# Reading the interface between a minibinder and a RinA-family activator

The starting design was a 63-residue minibinder whose two helices, joined by a loop, lay against a largely helical surface of the target. That target was a RinA-family phage transcriptional activator from Clostridia, or possibly one domain of it.

Target sequence: MQQLLYSGGESFIEIKTIERQLIKELKRNGLWNYGKEAITHTLHDIERFKKFITLIQDNAISSEEKYSAAIYVKTFNNSLKLLSNMIDERDFSIFYNYYVLDKNRNIISDALNIDVTTISRTKYKALRVLSIILYPDLNMLDMII

Starting binder sequence: LRRKLERQADEAIRRFKRFKEIILSLFEDDPDSPDGKFARELWDEAGERLPKRLPERIEEKLQ

Predicted starting complex, target first:
């Protein structure tokens, strides 16, 4: 069941405002062009998330290995839930289809009727926000130049 | 150079707190919800690490 945004249109405005505030603060302070370490770690976490989903479903691995993978998947899903609360549903869907489901930009563009340039920008903005959620300290360390 | 890097570190701490305020504002109405607790724990842990890591990064830049 899809989570409904709460009443009055103000919840939607608040979600958009939070993403905009985070990106504005990154750009205002020059951090938008930094954060490569946090981005790299975030991309590795996404790849691990995808691998561990497969492991949970693999009857050939031990119960202990499945338990460890399930903990990781649950924890990473909590982070994705935070992201989904900070960006609108369309942008989250673009992010998820691209980075988690490995769909190329043309497939996403055709499915959503959105140009490829917008897909590229939107997926990266979402990834950047996720890197702040997961590695806020790494993002701040890039201010030391 | 050290004074410049130390000013950047002070600003980094201020920016971390600002980002934390922005993210946690999502849970103002129910900060003890599972999502609110997860976000707070995640960022409290990062907030404990950052003041320790900033001096280390400064020393790396001074080498």

Every complex we will look at was modelled, and every binding outcome was predicted from those models rather than measured.

The binder's first helix ran from the target's C-terminal end, around M140 and M143, across to target L22 and I18. The second helix came back past target L82 and I133 to L141 and I144. Much of this surface was nonpolar, but there were salt bridges too: binder D35 paired with target K81, binder R49 and R53 with target D137, and binder R57 with target E37. Each candidate made one swap in the running best, beginning with this design.

## 1. F16->Q

Computationally, the binder carrying F16->Q bound far less well than the running best. In the first helix, F16 had rested against target P136 and M140; with glutamine there, the binder could not be placed reliably. A polar amide was probably a poor substitute for a ring against those nonpolar side chains. The starting design stayed.

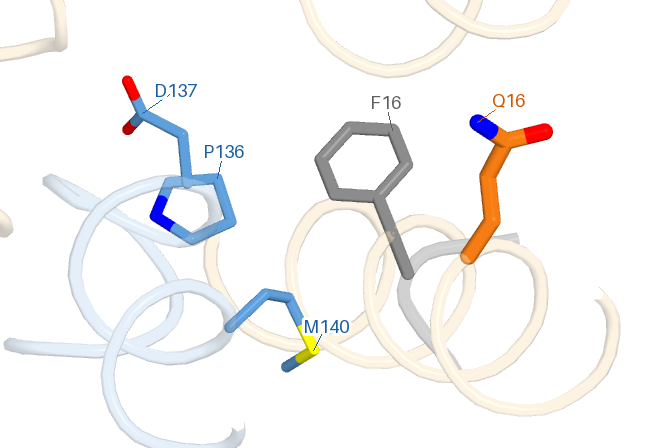
F16->Q overlaid on the earlier pose, with the old side chain in gray, the new one in orange, and target P136, D137 and M140 in blue. In every panel, a dashed line is a polar contact in that particular model; a bond that most other predictions lack is treated as absent in the text.

## 2. R15->Q

In the modelled complex, R15->Q was an affinity-enhancing change. Like arginine, glutamine at this first-helix position hydrogen-bonded to target N29 and lay against N29 and M143, so the contacts did not explain the gain. Perhaps a shorter, neutral side chain did the same job with less flexibility to give up. This candidate became the running best.

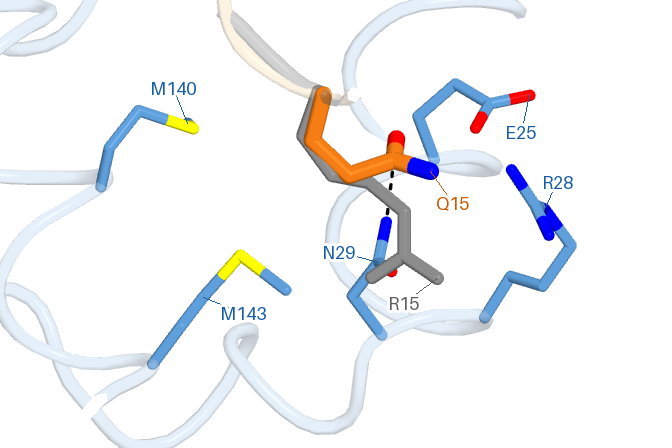
R15->Q with target E25, R28, N29, M140 and M143.

## 3. F16->Q

With F16->Q in place, now alongside Q15, the target was predicted to be engaged far worse than by the running best. Removing the ring that covered target P136 and M140 again left no dependable binding arrangement. The improvement next door did not rescue this swap, and F16 stayed.

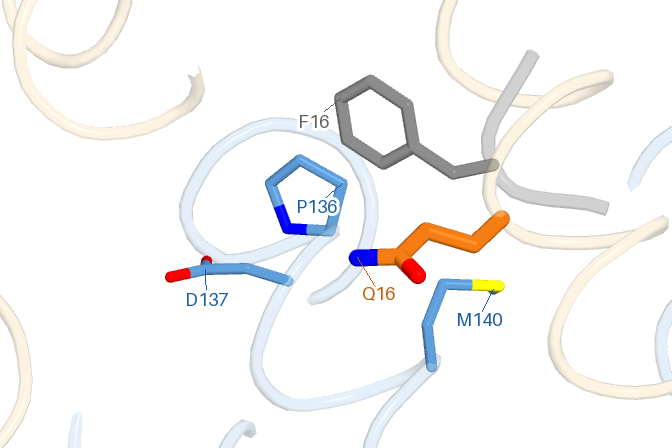
F16->Q overlaid on the earlier pose, beside target P136, D137 and M140.

## 4. A9->L

A9->L gave a worse predicted binder. Alanine, in the first helix, had only grazed target I144, and the larger leucine did no more. Meanwhile, binder L50 lost contact with target L141. The added bulk may have shifted the helices without covering any useful surface, and the swap was dropped.

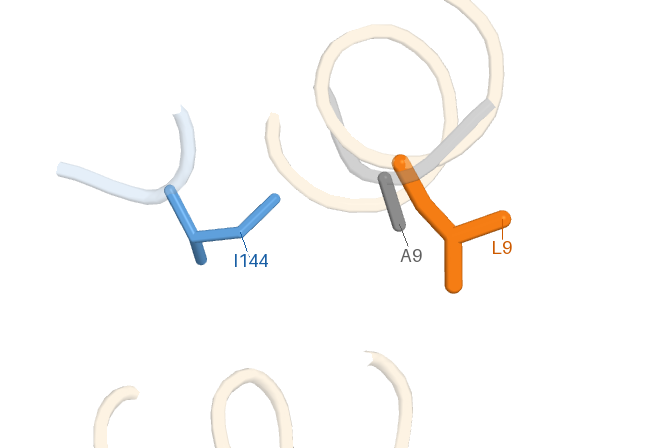
A9->L with target I144.

## 5. S25->P

In the S25->P variant, the computed association with the target was far weaker than in the running best. Serine, late in the first helix, had just brushed target I18, while proline made no lasting contact. Binder F19 also came away from target L22, and binder I22 from target I18. Proline cannot donate a backbone hydrogen bond, so it plausibly distorted the helix carrying those residues. Serine was retained.

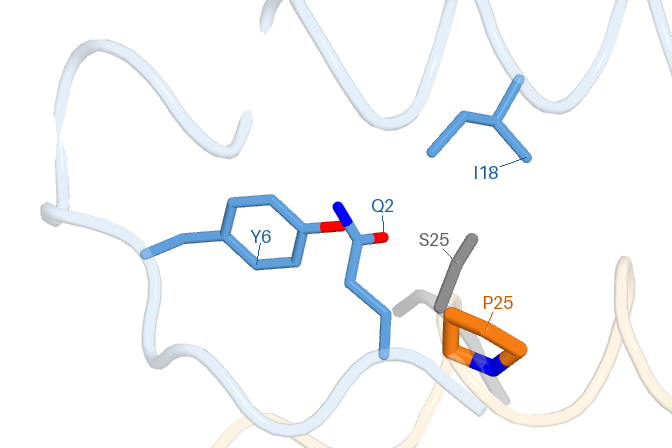
S25->P with target Q2, Y6 and I18.

## 6. L42->I

The binder carrying L42->I compared unfavorably with the running best in predicted binding. Leucine in the second helix had sat against target I133, whereas isoleucine only skimmed I133, L134 and P136. The neighboring binder residue, W43, also lost its hydrogen bond to the backbone of target I133. Isoleucine is the same size as leucine but branches closer to the backbone, which suggested that shape mattered here. L42 stayed.

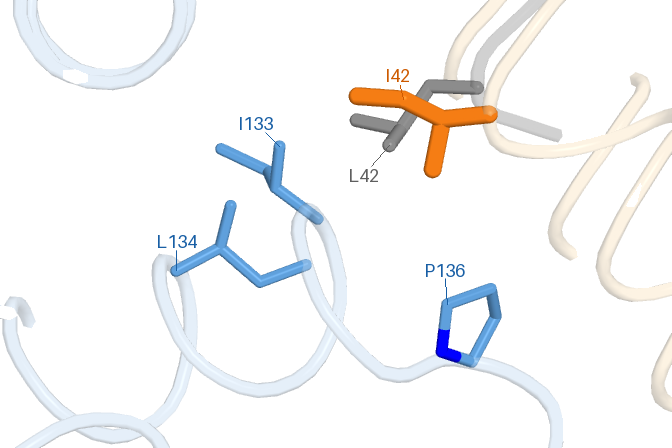
L42->I with target I133, L134 and P136.

## 7. F16->L

For the modelled complex, F16->L was a strongly affinity-reducing change. Where phenylalanine had met target P136 and M140, leucine yielded no trustworthy placement of the binder. Taken with the glutamine results, this suggested that being nonpolar was not enough, and that the site favored the ring's size or flat face. The swap was discarded.

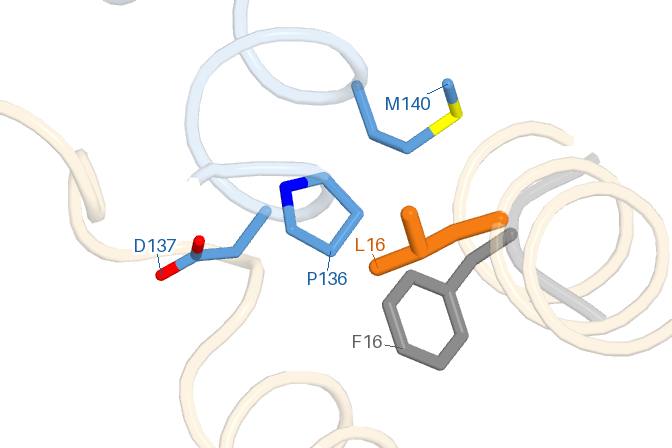
F16->L overlaid on the earlier pose, beside target P136, D137 and M140.

## 8. R53->E

With R53->E in place, the target was expected to be engaged about as well as by the running best. Arginine in the second helix had formed a salt bridge with target D137 and touched L141. Glutamate touched both, but brought a negative charge close to that of D137. The contacts did not explain why this cost so little, although binder R49 may have offset the repulsion. R53 was kept.

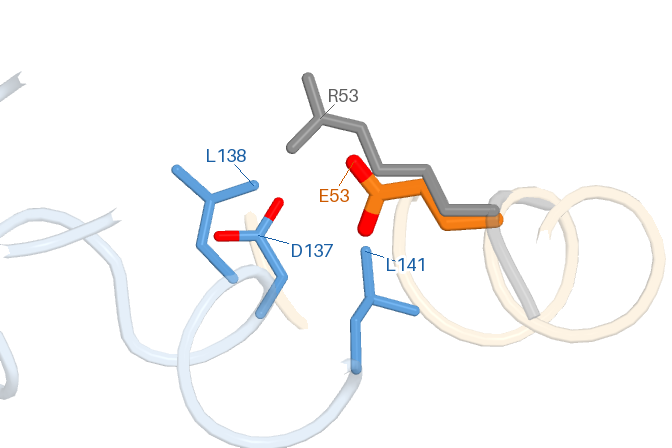
R53->E with target D137, L138 and L141.

## 9. F19->H

F19->H brought essentially no change in predicted binding. From the first helix, phenylalanine had reached target L22, E25, L26, I132 and M140; histidine kept L22, L26 and M140. Elsewhere, binder I22 traded target I18 for E25, binder A12 lost target M140, and binder I23 lost target L22. A smaller, more polar ring apparently filled enough of the site, but the running best kept F19.

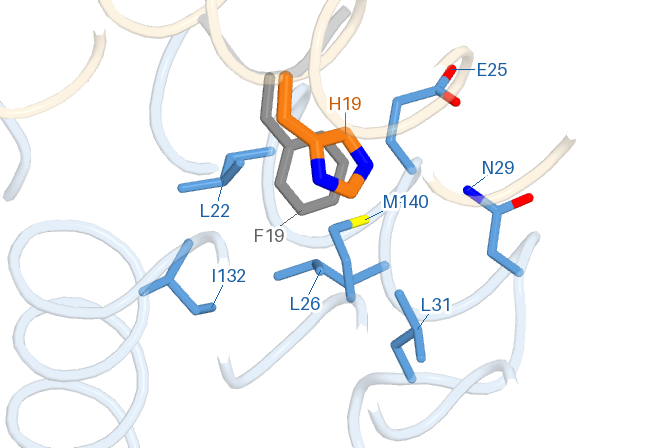
F19->H with target residues including L22, E25, L26, I132 and M140.

## 10. R57->K

In the R57->K variant, the modelled association was about as strong as in the running best. Arginine, late in the second helix, had paired with target E37 and lain against L141 and I144; lysine kept only I144. Binder Q15 gained a hydrogen bond to target R28, while binder A12 lost target M140. Either the salt bridge contributed little or the changes balanced out. The swap was not carried forward.

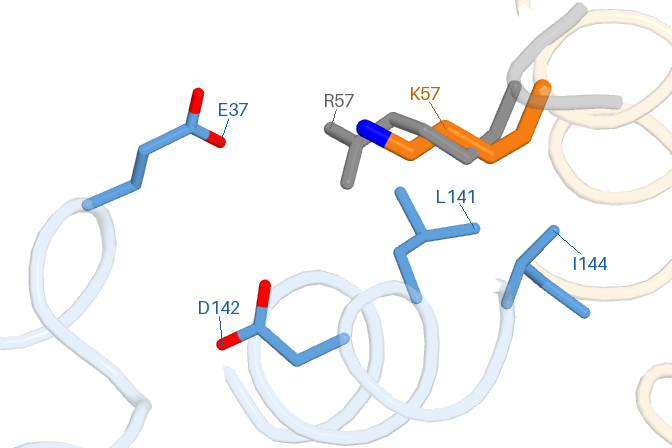
R57->K with target E37, L141, D142 and I144.

## 11. L50->A

Computationally, the binder carrying L50->A bound much more poorly than the running best. Leucine in the second helix had spanned target D137, M140 and L141, but alanine reached only M140. The loss extended to the first helix, where binder Q15 no longer nestled against target N29, nor binder F19 against target M140. Leucine's bulk probably helped seat both helices, and it stayed.

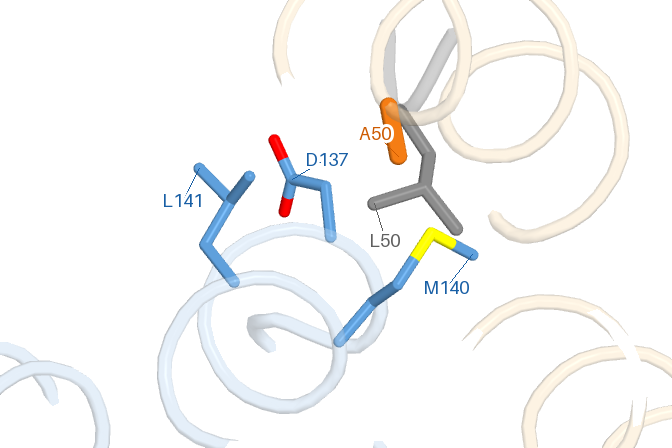
L50->A with target D137, M140 and L141.

## 12. F38->Y

In the predicted complex, F38->Y was an affinity-neutral change. Phenylalanine, early in the second helix, had contacted target N78, S79 and L82. Tyrosine kept these, reached target T75, and hydrogen-bonded to S79 and the T75 backbone, while binder L42 lost target I133. New hydrogen bonds need not pay off, since polar groups give up water to form them. F38 was retained.

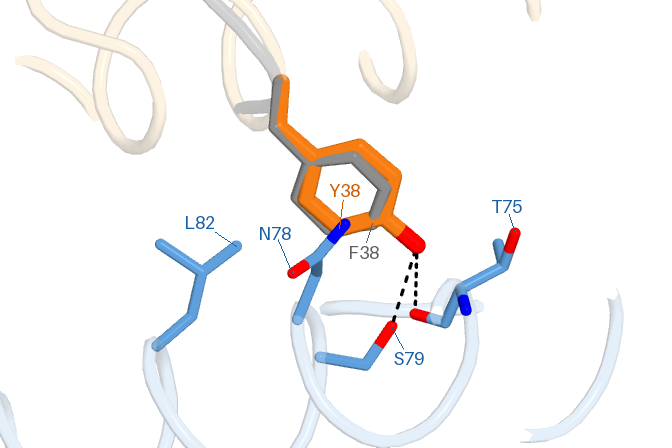
F38->Y with target T75, N78, S79 and L82.

## 13. I58->E

With I58->E in place, predicted engagement of the target was far worse than with the running best. Isoleucine, near the end of the second helix, had made only glancing contact with target I144, yet the glutamate variant had no convincing bound position. So light a contact did not explain the loss. One possibility was that I58 helped hold the binder's own helices together, a role poorly suited to a charge. The swap was rejected.

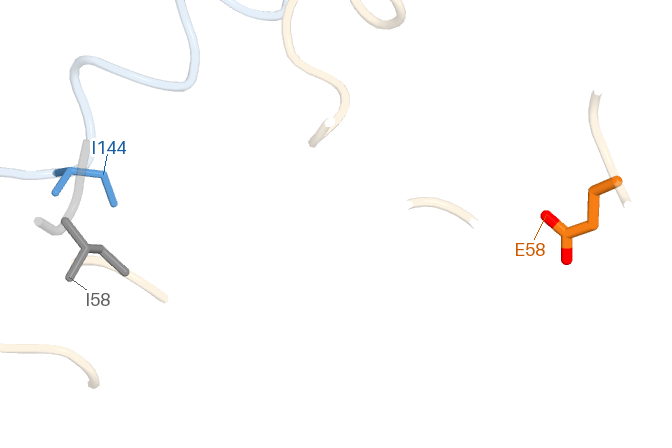
I58->E overlaid on the earlier pose, beside target I144.

## 14. D29->H

D29->H made no appreciable difference to computed binding. Neither residue held a steady contact with the target from this loop position, although binder L5 newly met target I144. The position probably lay too far outside the interface for its charge to matter much. The running best was unchanged.

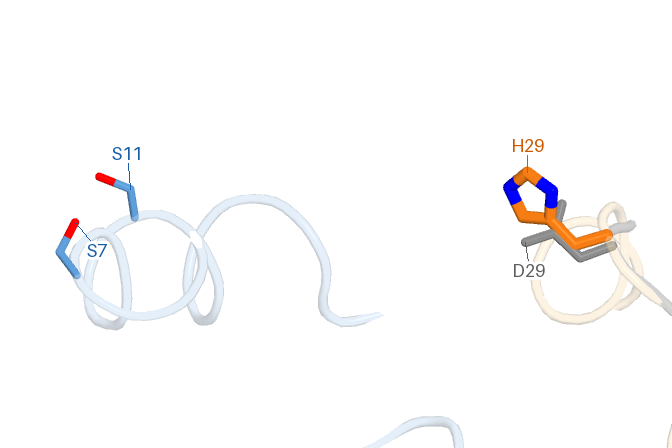
D29->H with target S7 and S11.

## 15. Q15->T

In the Q15->T variant, the predicted association was stronger than in the running best. Threonine preserved glutamine's hydrogen bond to target N29 and its contacts with N29 and M143, and it also reached target M140. A compact side chain with both a hydroxyl and a methyl group seemed to suit this boundary between an amide and methionines. This candidate became the running best.

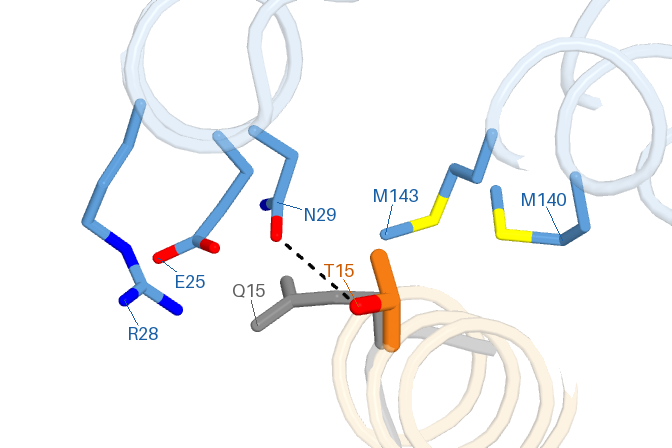
Q15->T with target E25, R28, N29, M140 and M143.

## 16. F16->Q

The binder carrying F16->Q, this time beside T15, was computed to bind far less well than the running best. Without the ring against target P136 and M140, the model once more found no reliable fit. Threonine's reach toward M140 evidently could not stand in for it, and F16 stayed.

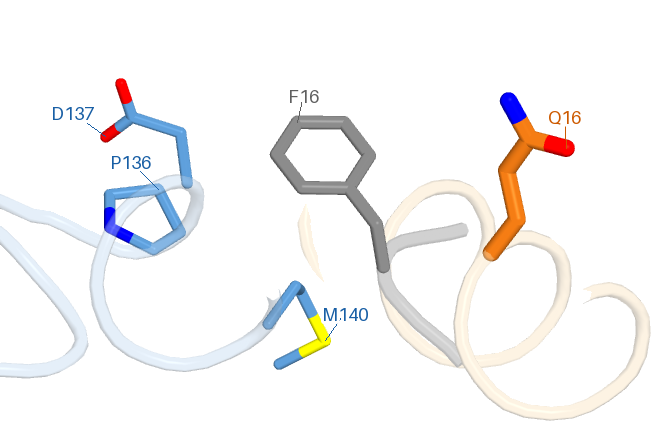
F16->Q overlaid on the earlier pose, with target P136, D137 and M140.

## 17. L50->E

For the modelled complex, L50->E was a sharply affinity-reducing change. Leucine had lain across target D137, M140 and L141; with glutamate, the binder's placement became uncertain. An acid was probably unwelcome beside an aspartate and nonpolar side chains. Together with the alanine result, this pointed to a need for both bulk and nonpolar character. L50 was kept.

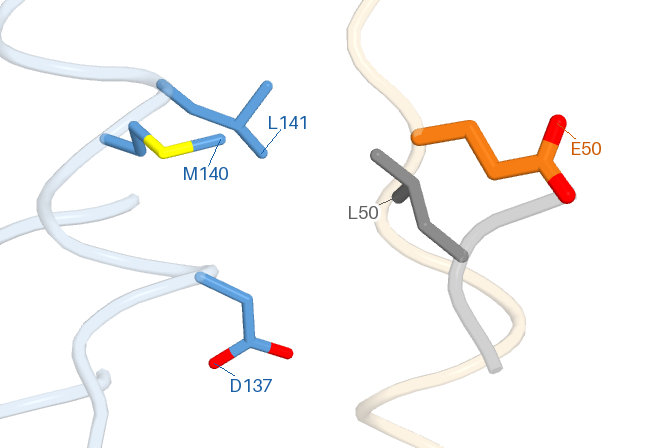
L50->E overlaid on the earlier pose, beside target D137, M140 and L141.

## What this target wants from a binder

The overall best was candidate 15, which differed from the start only by R15->T, reached by way of glutamine. It was predicted to bind far better than the starting design, and its interface was modelled with confidence.

Final binder sequence: LRRKLERQADEAIRTFKRFKEIILSLFEDDPDSPDGKFARELWDEAGERLPKRLPERIEEKLQ

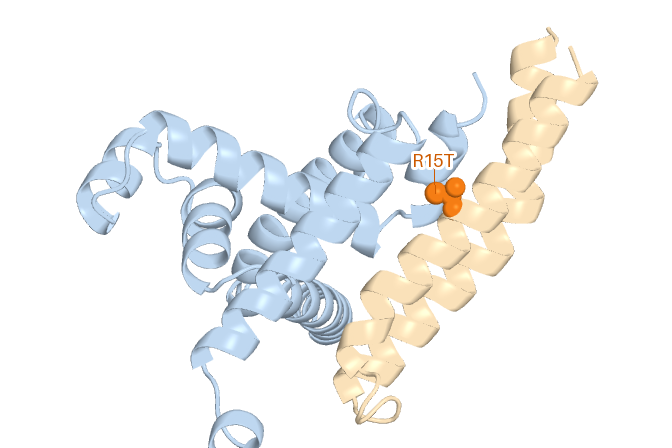
The whole final complex, with the target in pale blue, the binder in pale orange, and the side chain changed by R15->T as orange spheres.

The predictions favored close nonpolar coverage of target P136, M140 and L141, with a phenylalanine ring at binder position 16 and a leucine at 50. At binder position 15 they favored a compact, neutral side chain that could hydrogen-bond to target N29 while touching the nearby methionines. At binder position 42, leucine suited target I133 better than isoleucine did.

Binder positions 19 and 38 each accepted another ring, and the salt bridges from 53 and 57 could each be lost with little predicted effect. Binder I22, I23, L26, F27, W43 and L54 extended the nonpolar interface, but their preferences went untested.

The predictions argued against removing the ring at binder position 16, or placing a small or acidic residue at 50. They also disfavored leucine at 9, proline at 25 and glutamate at 58, a reminder that a residue which scarcely meets the target may still support the ones that do.